A minibinder against a DinB family protein

The binder covers a patch on a DinB family protein from a Gemmatimonadales bacterium where helices meet a pair of loops. The helices present tryptophans, histidines and arginines, while one loop, running between short strands, offers a leucine and exposed backbone. All structures and outcomes here are computed, and none has been tested in the laboratory.

Target sequence: MHPELDHHARLLRYDAWANAEAVSSLGRGTPSAQALRWMGHIVGSELLWISRLTEEPPRLAVWPELDVEAAAARVDELARAWPSYLSGVGAEDLGDGVAYRNSLGEFWTSTVGDILTHVVIHSAYHRGQIAAAVRSAGGEPAYTDFIHAARRDLIE

Starting binder, 68 residues: SKKLTLEDFKEVIDAFRKKSKKNGGGLYTDEELDKAFEEFEEEYEEIKDDPDAVQDLFDLMMDFLYGE

Backbone model:
């Protein structure tokens, strides 16, 4: 469709794949408590941003207490939720302001495009923390570099 | 780098709570903040002799409060 919108959609498909790999890495051994907290935060944060984009209340705390199975279920939910949201978005909507209150209750407005970008970057930031925690606990972290996924046709 | 104590954790959460109330409420209820502090306190007590671990826990709390 429109190149800018297609790019956002592709990045969110990458995000879904990368989060699935990350949560799978937690299930291969005894998960670090901190790694699981950051994984929970990724899914909680993404659900929070969807609630702001759709103007509905969030259904999960931003820092939920989840086990690996529950986190994996939320990753699967988000893999369906982002394409569903984007199906109703045109390229002209990417500049629209979205009003919300941040964690402190402060009023902010951000564009749809910035929110979609933030979600992908924010999740990647925390996946780095997850990978480090998995390694420190003696596990094997997931390899979630974007270019790795692109080279191997893992994004769809 | 500054040596962090449990009081530093409490001060940050209390400041967040006060600012959140001034704004008419934020993402967390008082009960959720109380529960989080109890969990941070429990972990702090296990690692308090390791300054790097304490800094990591403090950074986790900052992400908990402000990360979106």
């Amino acid at each position: 469709m429109h190149p800018e919108l297609d790019h956002h959609a592709r990045l969110l498909r990458y995000d879904a794949w990368a989060n699935a790999e990350a949560v799978s890495s937690l299930g291969r051994g005894t998960p670090s408590a901190q790694a699981l907290r950051w994984m929970g935060h990724i899914v909680g944060s993404e659900l929070l941003w969807i609630s702001r984009l759709t103007e509905e209340p969030p259904r999960l705390a931003v820092w939920p207490e989840l086990d690996v199975e529950a986190a994996a279920a939320r990753v699967d939910e988000l893999a369906r939720a982002w394409p569903s949201y984007l199906s109703g978005v045109g390229a002209e909507d990417l500049g629209d302001g979205v009003a919300y209150r941040n964690s402190l209750g402060e009023f902010w407005t951000s564009t749809v495009g910035d929110i979609l970008t933030h979600v992908v970057i924010h999740s990647a930031y925390h996946r780095g923390q997850i990978a480090a925690a998995v390694r420190s606990a003696g596990g094997e972290p997931a390899y979630t570099d974007f270019i790795h996924a692109a080279r191997r046709d893992l994004i769809e | 780098s500054k040596k962090l104590t449990l009081e530093d954790f409490k001060e940050v959460i209390d400041a967040f709570r006060k600012k959140s109330k001034k704004n008419g409420g934020g993402l967390y209820t008082d009960e959720e903040l109380d529960k989080a502090f109890e969990e941070f306190e429990e972990e702090y007590e296990e690692i308090k002799d390791d300054p790097d671990a304490v800094q990591d826990l403090f950074d986790l709390m900052m992400d908990f409060l402000y990360g979106e």

At the start, the binder's first helix and the following loop lie against target residues R101 to G105. Its third helix rests on the target's W38 and W63, and its C-terminal E68 reaches the target's R52. Each variant is made from, and compared with, the working design, meaning the best so far.

The first variant is K19R/F64R. Binder K19 only grazes the target's L104, while F64 lies against the target's W63 and hydrogen bonds to it through the backbone. Predicted affinity falls sharply, and the binder can no longer be placed reliably. Putting a charge where an aromatic ring met tryptophan is a plausible cause, though the substitutions are not separated.

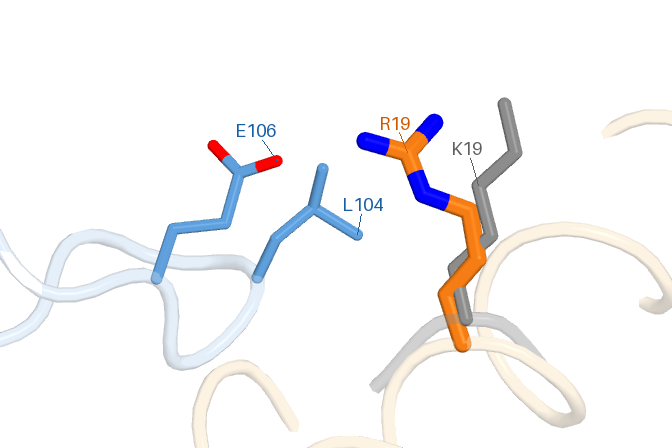
K19R laid onto the earlier pose near target L104 and E106, with the old side chain gray, the new one orange and target residues blue. These views use one predicted model apiece and draw its polar contacts as dashes; a bond that most other predictions lack is treated as absent in the text.

S20N enlarges a first-helix serine that sits at the edge of contact with the target's L104. This variant ranks lower. The asparagine merely brushes target S103, L104 and G105, and binder L27 picks up the target's L48. These contacts do not explain the loss.

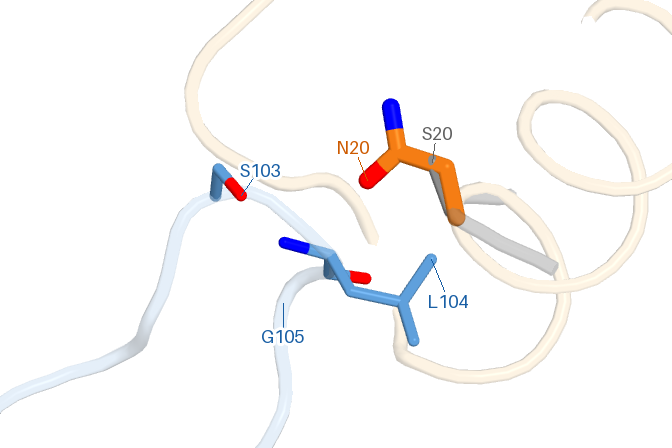
S20N beside target S103, L104 and G105.

G25D/Y66F changes a loop glycine that skims the target's L104 and G105, and a third-helix tyrosine that rests on that same leucine. The pair is predicted to diminish binding. F66 keeps the leucine contact, and D25 forms a salt bridge with the target's R101, but the backbone of binder N23 lets go of that arginine. The new bridge may come at the expense of the loop's fit, or the tyrosine hydroxyl may be missed.

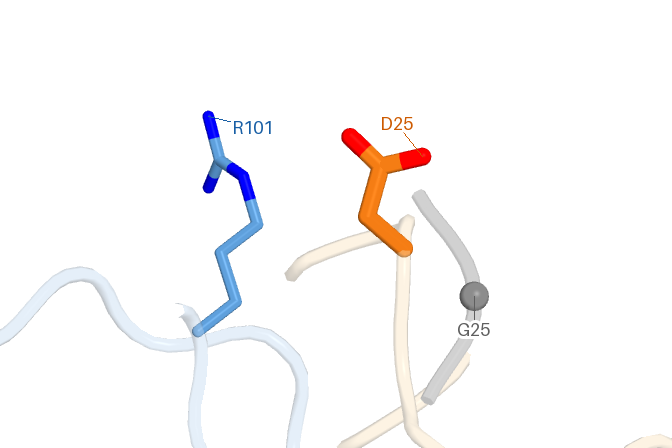
G25D with target R101.

In E31A/G67S, the second-helix glutamate has no lasting target contact, and the glycine near the C-terminus lies just within reach of the target's H41, V62 and W63. Predicted affinity rises, and this becomes the working design. A31 stays off the interface, whereas S67 hydrogen bonds to the target's H41, H122 and H126. A small hydroxyl suits a cluster of histidines, which can donate or accept hydrogen bonds, so the serine is the likelier contributor.

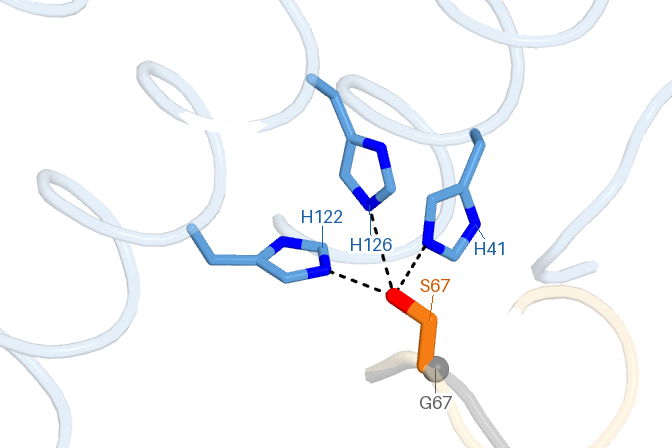
G67S among target H41, H122 and H126.

Next comes K19F/L27I. Binder K19 now leans on the target's L104, and L27, in the loop, nestles against target V62 and S103, pairing backbone to backbone with the serine. The change is predicted to be severely damaging, and no dependable bound arrangement emerges. A beta-branched isoleucine could disturb the backbone pairing, or phenylalanine could crowd the target's leucine, but neither is tested alone.

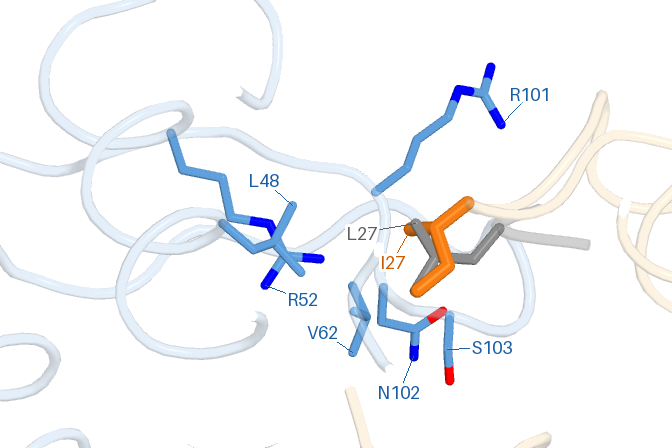
L27I with target L48, R52, V62, R101, N102 and S103.

D63E/F64Y alters neighbours in the third helix. Both touch the target's W63, and the aspartate also hydrogen bonds to the target's Q129. Together they are predicted to boost binding, and both are carried forward. E63 keeps those partners and adds hydrogen bonds to the target's W38 and Y125, while Y64 makes the same contacts as the phenylalanine. The longer reach of glutamate is the visible difference, although the credit belongs to the pair.

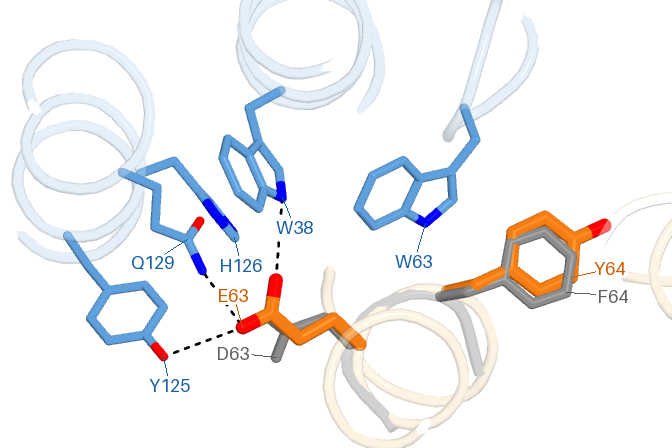
D63E/F64Y with target W38, W63, Y125, H126 and Q129.

S67G removes the binder hydroxyl that engages the target's H41, H122 and H126. Predicted affinity is lower. The glycine makes only glancing contact with target H41, V62 and W63, and the bonds to the histidines are gone. Because this substitution comes alone, it supports the view that serine drove the earlier gain from E31A/G67S.

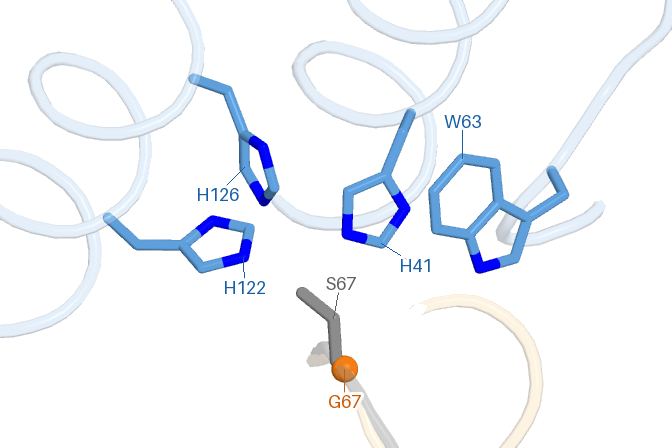
S67G with target H41, W63, H122 and H126.

E43D shortens a second-helix acid that forms a salt bridge with the target's R37. It is predicted to be tolerated, with no real gain, so E43 stays. The aspartate has no persistent contact with the target. The bridge apparently adds little, as is common for ion pairs that must compete with water.

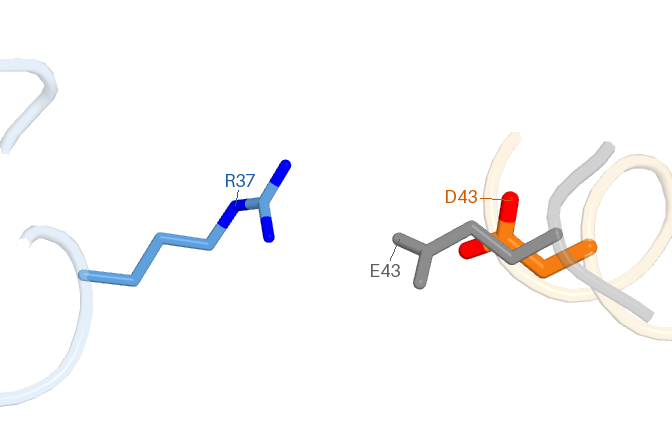
E43D near target R37.

N23T/E63R touches both main contact regions. Binder N23 hydrogen bonds through its backbone to the target's R101, bonds to the backbone of L104 and lies against G105; binder E63 bonds to the target's W38, Y125 and Q129. The variant ranks much lower. T23 preserves the asparagine's contacts and adds others. R63 lies against W38 and Y125 and still bonds to the tyrosine, but loses the hydrogen bonds to W38 and Q129. Arginine cannot accept a bond from a tryptophan NH, which makes it the more obvious suspect, though not a proven one.

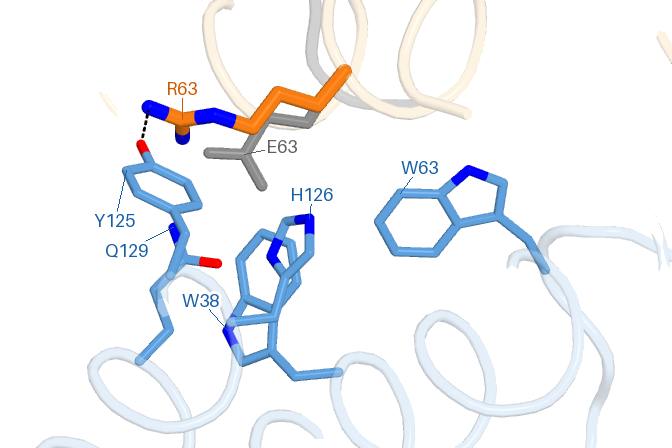
E63R with target W38, W63, Y125, H126 and Q129.

N23Q/E63D lengthens the amide at the target's R101 to G105 stretch and shortens the acid that reaches the target's W38, Y125 and Q129. Predicted affinity falls. Q23 retains the backbone bond to R101 but loses the bond to the L104 backbone, and D63 keeps Q129 while giving up W38 and Y125. Either side chain may be the wrong length for its partners.

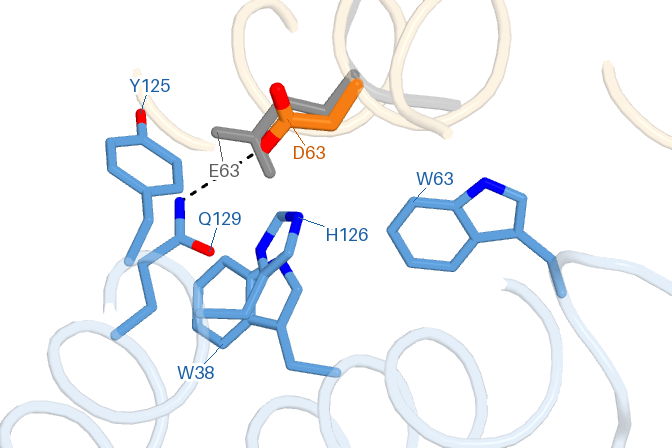
E63D with target W38, W63, Y125, H126 and Q129.

Y64F/S67G takes a hydroxyl from the ring resting on the target's W63 and another from the target's histidine cluster. This is predicted to be damaging. F64 contacts the tryptophan as before, G67 again loses the histidine bonds, and binder E63 releases the target's Q129. Since S67G alone also ranks lower, the result says little about the tyrosine hydroxyl.

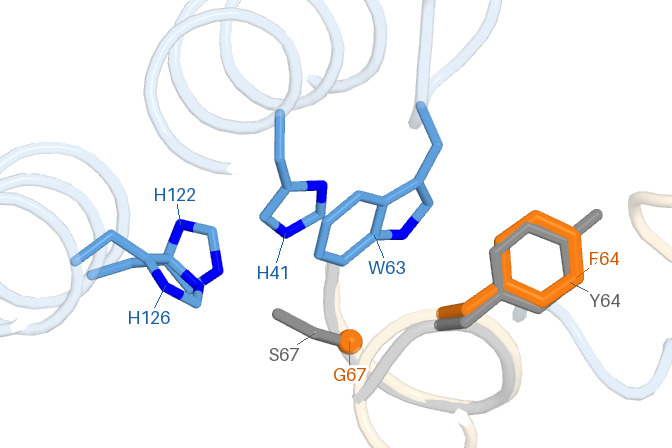
Y64F/S67G with target H41, W63, H122 and H126.

N23G strips the side chain from the binder residue that holds the target's R101, L104 and G105. Predicted affinity drops steeply. The glycine keeps no stable contact, not even the backbone bond to R101. The asparagine side chain probably both grips the target loop and helps position its own main chain, and glycine would loosen an already glycine-rich stretch.

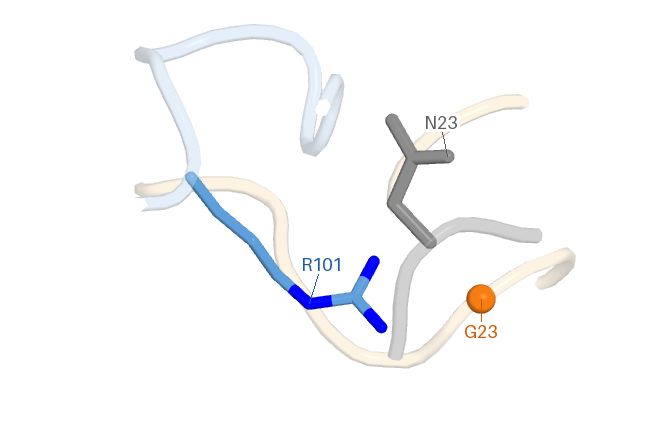
N23G near target R101, with the old binder laid onto the new pose.

E68K reverses the side-chain charge at the binder's C-terminus. The glutamate forms a salt bridge with the target's R52, touches N102 and bonds to the S103 backbone, while its own backbone bonds to target S45, W49 and H118. The variant ranks far lower. K68 loses all of this, instead bonding to the target's H41 and lying against L48, and binder E63 and S67 lose partners too. Repulsion from R52 likely displaces the whole tail.

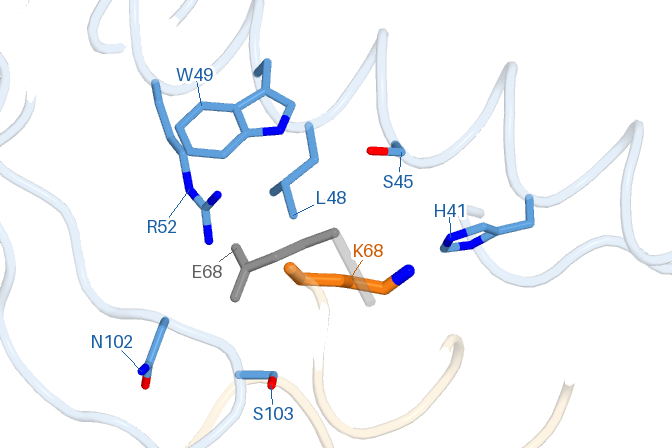
E68K with target H41, S45, L48, W49, R52, N102 and S103.

E63Q swaps acid for amide at the binder position that bonds to the target's W38, Y125 and Q129. Predicted affinity is essentially unchanged, and the glutamate is retained. Q63 still bonds to W38 and Q129 and rests on the target's W63, but drops Y125. Length and an accepting oxygen thus seem to matter more here than charge.

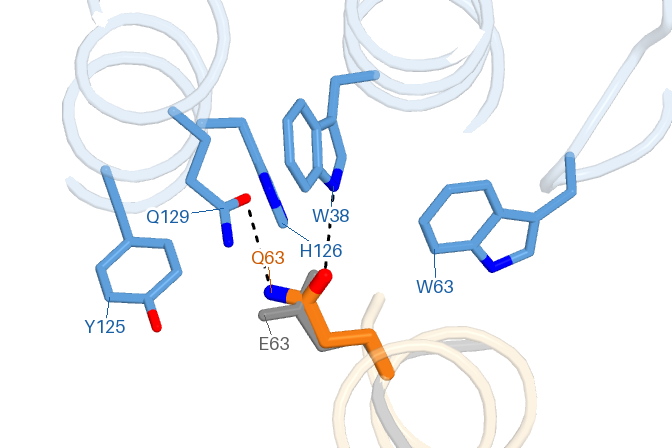
E63Q with target W38, W63, Y125, H126 and Q129.

N23Y/E68H puts rings in place of the asparagine on the target's L104 loop and the glutamate paired with the target's R52. It is predicted to diminish binding greatly. Y23 spreads over target L104, G105 and E106 and bonds to the glutamate, but no longer to the L104 backbone. H68 moves to target V62, W63 and S103, abandoning R52, and binder residues 63, 64 and 67 each lose hydrogen bonding. The resemblance to E68K points toward the missing acid, although Y23 may share the cost.

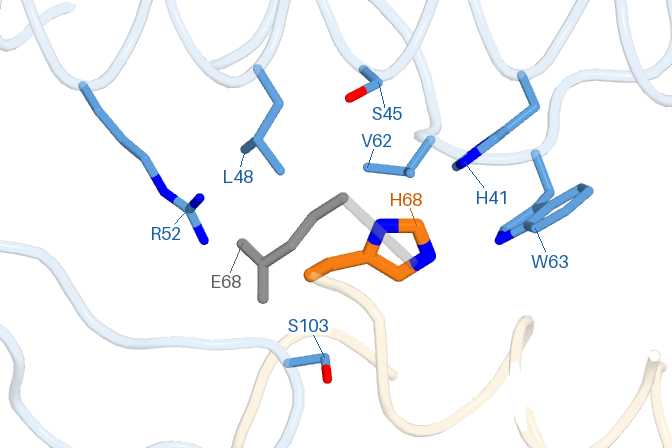
E68H with target H41, S45, L48, R52, V62, W63 and S103.

L60Y replaces a third-helix leucine that, in the working design, touches the target's W38. The substitution is predicted to be advantageous and joins the working design. The tyrosine lies across the target's Q34, R37 and W63, no longer contacting W38. A broad ring suits arginine and tryptophan neighbours, and the wider packing presumably outweighs the loss of binder E63's bond to the target's Y125.

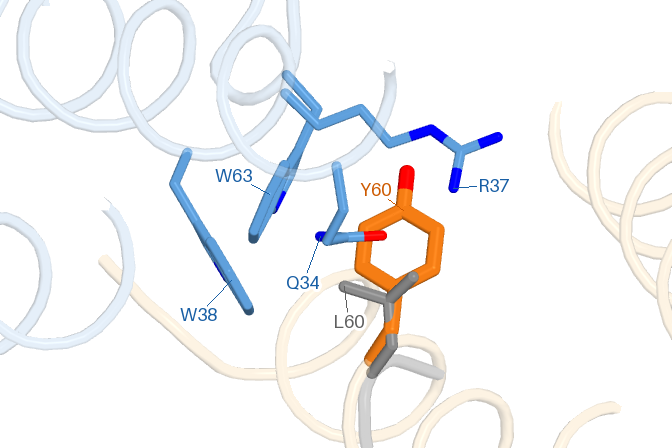
L60Y with target Q34, R37, W38 and W63.

N23S/G25T shrinks the asparagine bound to the target's R101, L104 and G105, and adds a side chain to a loop glycine that only skirts G105. Predicted affinity is lower. S23 keeps the bond to the L104 backbone but loses R101, while T25 settles against R101 and bonds to the G105 backbone. As with G25D, a side chain at 25 accompanies loss of residue 23's bond to the arginine, hinting at competition, though neither variant isolates it.

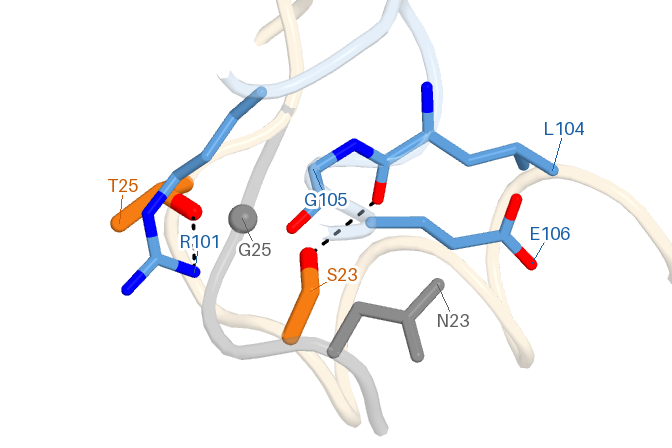
N23S/G25T with target R101, L104, G105 and E106.

L27M changes the loop leucine that sits against the target's L48, V62 and S103. The variant ranks about level, so leucine remains. Methionine gives up L48 but preserves the other packing and the backbone pairing with S103. A flexible hydrophobic side chain appears sufficient here.

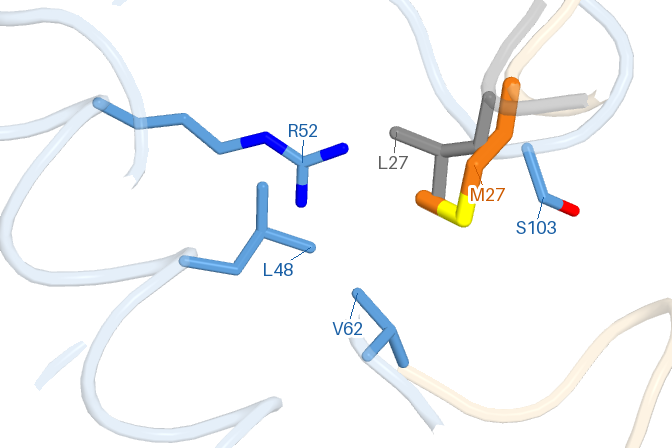
L27M with target L48, R52, V62 and S103.

N23G is tried again, now alongside Y60, removing the side chain that meets the target's L104 and G105. Predicted affinity falls heavily, and this time the binder's position is uncertain altogether. The tyrosine's gain on the helical side evidently cannot make up for losing this hold on the loop.

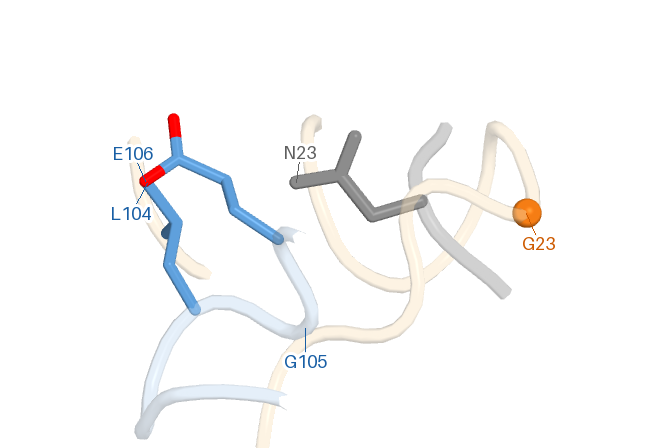
N23G laid onto the earlier pose near target L104, G105 and E106.

The best design overall carries E31A/L60Y/D63E/F64Y/G67S. It ranks far higher than the starting binder, and its interface is predicted with confidence.

Final sequence: SKKLTLEDFKEVIDAFRKKSKKNGGGLYTDAELDKAFEEFEEEYEEIKDDPDAVQDLFDYMMEYLYSE

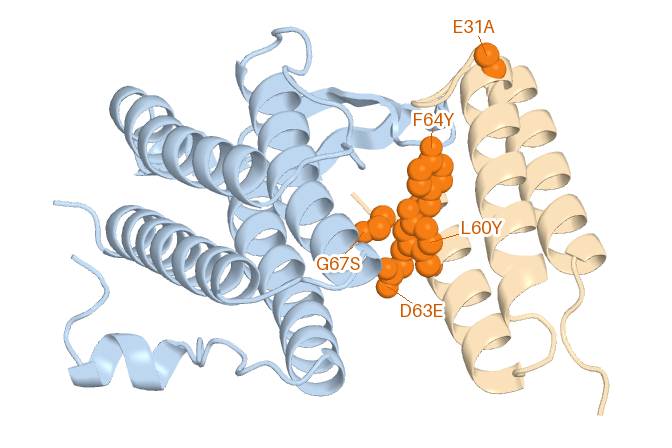
The final complex, with the target pale blue, the binder pale orange and side chains that differ from the start as orange spheres.

The predictions favor a binder that holds the target's loop and helical surface together. At the target's R101 to G105 stretch, they favor asparagine at binder position 23 and leucine or methionine at 27, with F16, K19, S20 and Y66 gathered around the target's L104. Along the third helix, they favor tyrosine at 60, glutamate or glutamine at 63 to reach the target's W38 and Q129, and an aromatic ring at 64 against the target's W63. The tail does best with serine at 67 for the target's histidines and glutamate at 68 for its R52, while the salt bridge from binder position 43 looks dispensable.

The clearest things to avoid are glycine at 23 or 67, lysine at 68 and asparagine at 20. Arginine at 63 or 64, isoleucine at 27, histidine at 68, replacements for K19 and side chains at 25 also appear in lower-ranking designs, but only in combination, so the predicted case against each is less certain.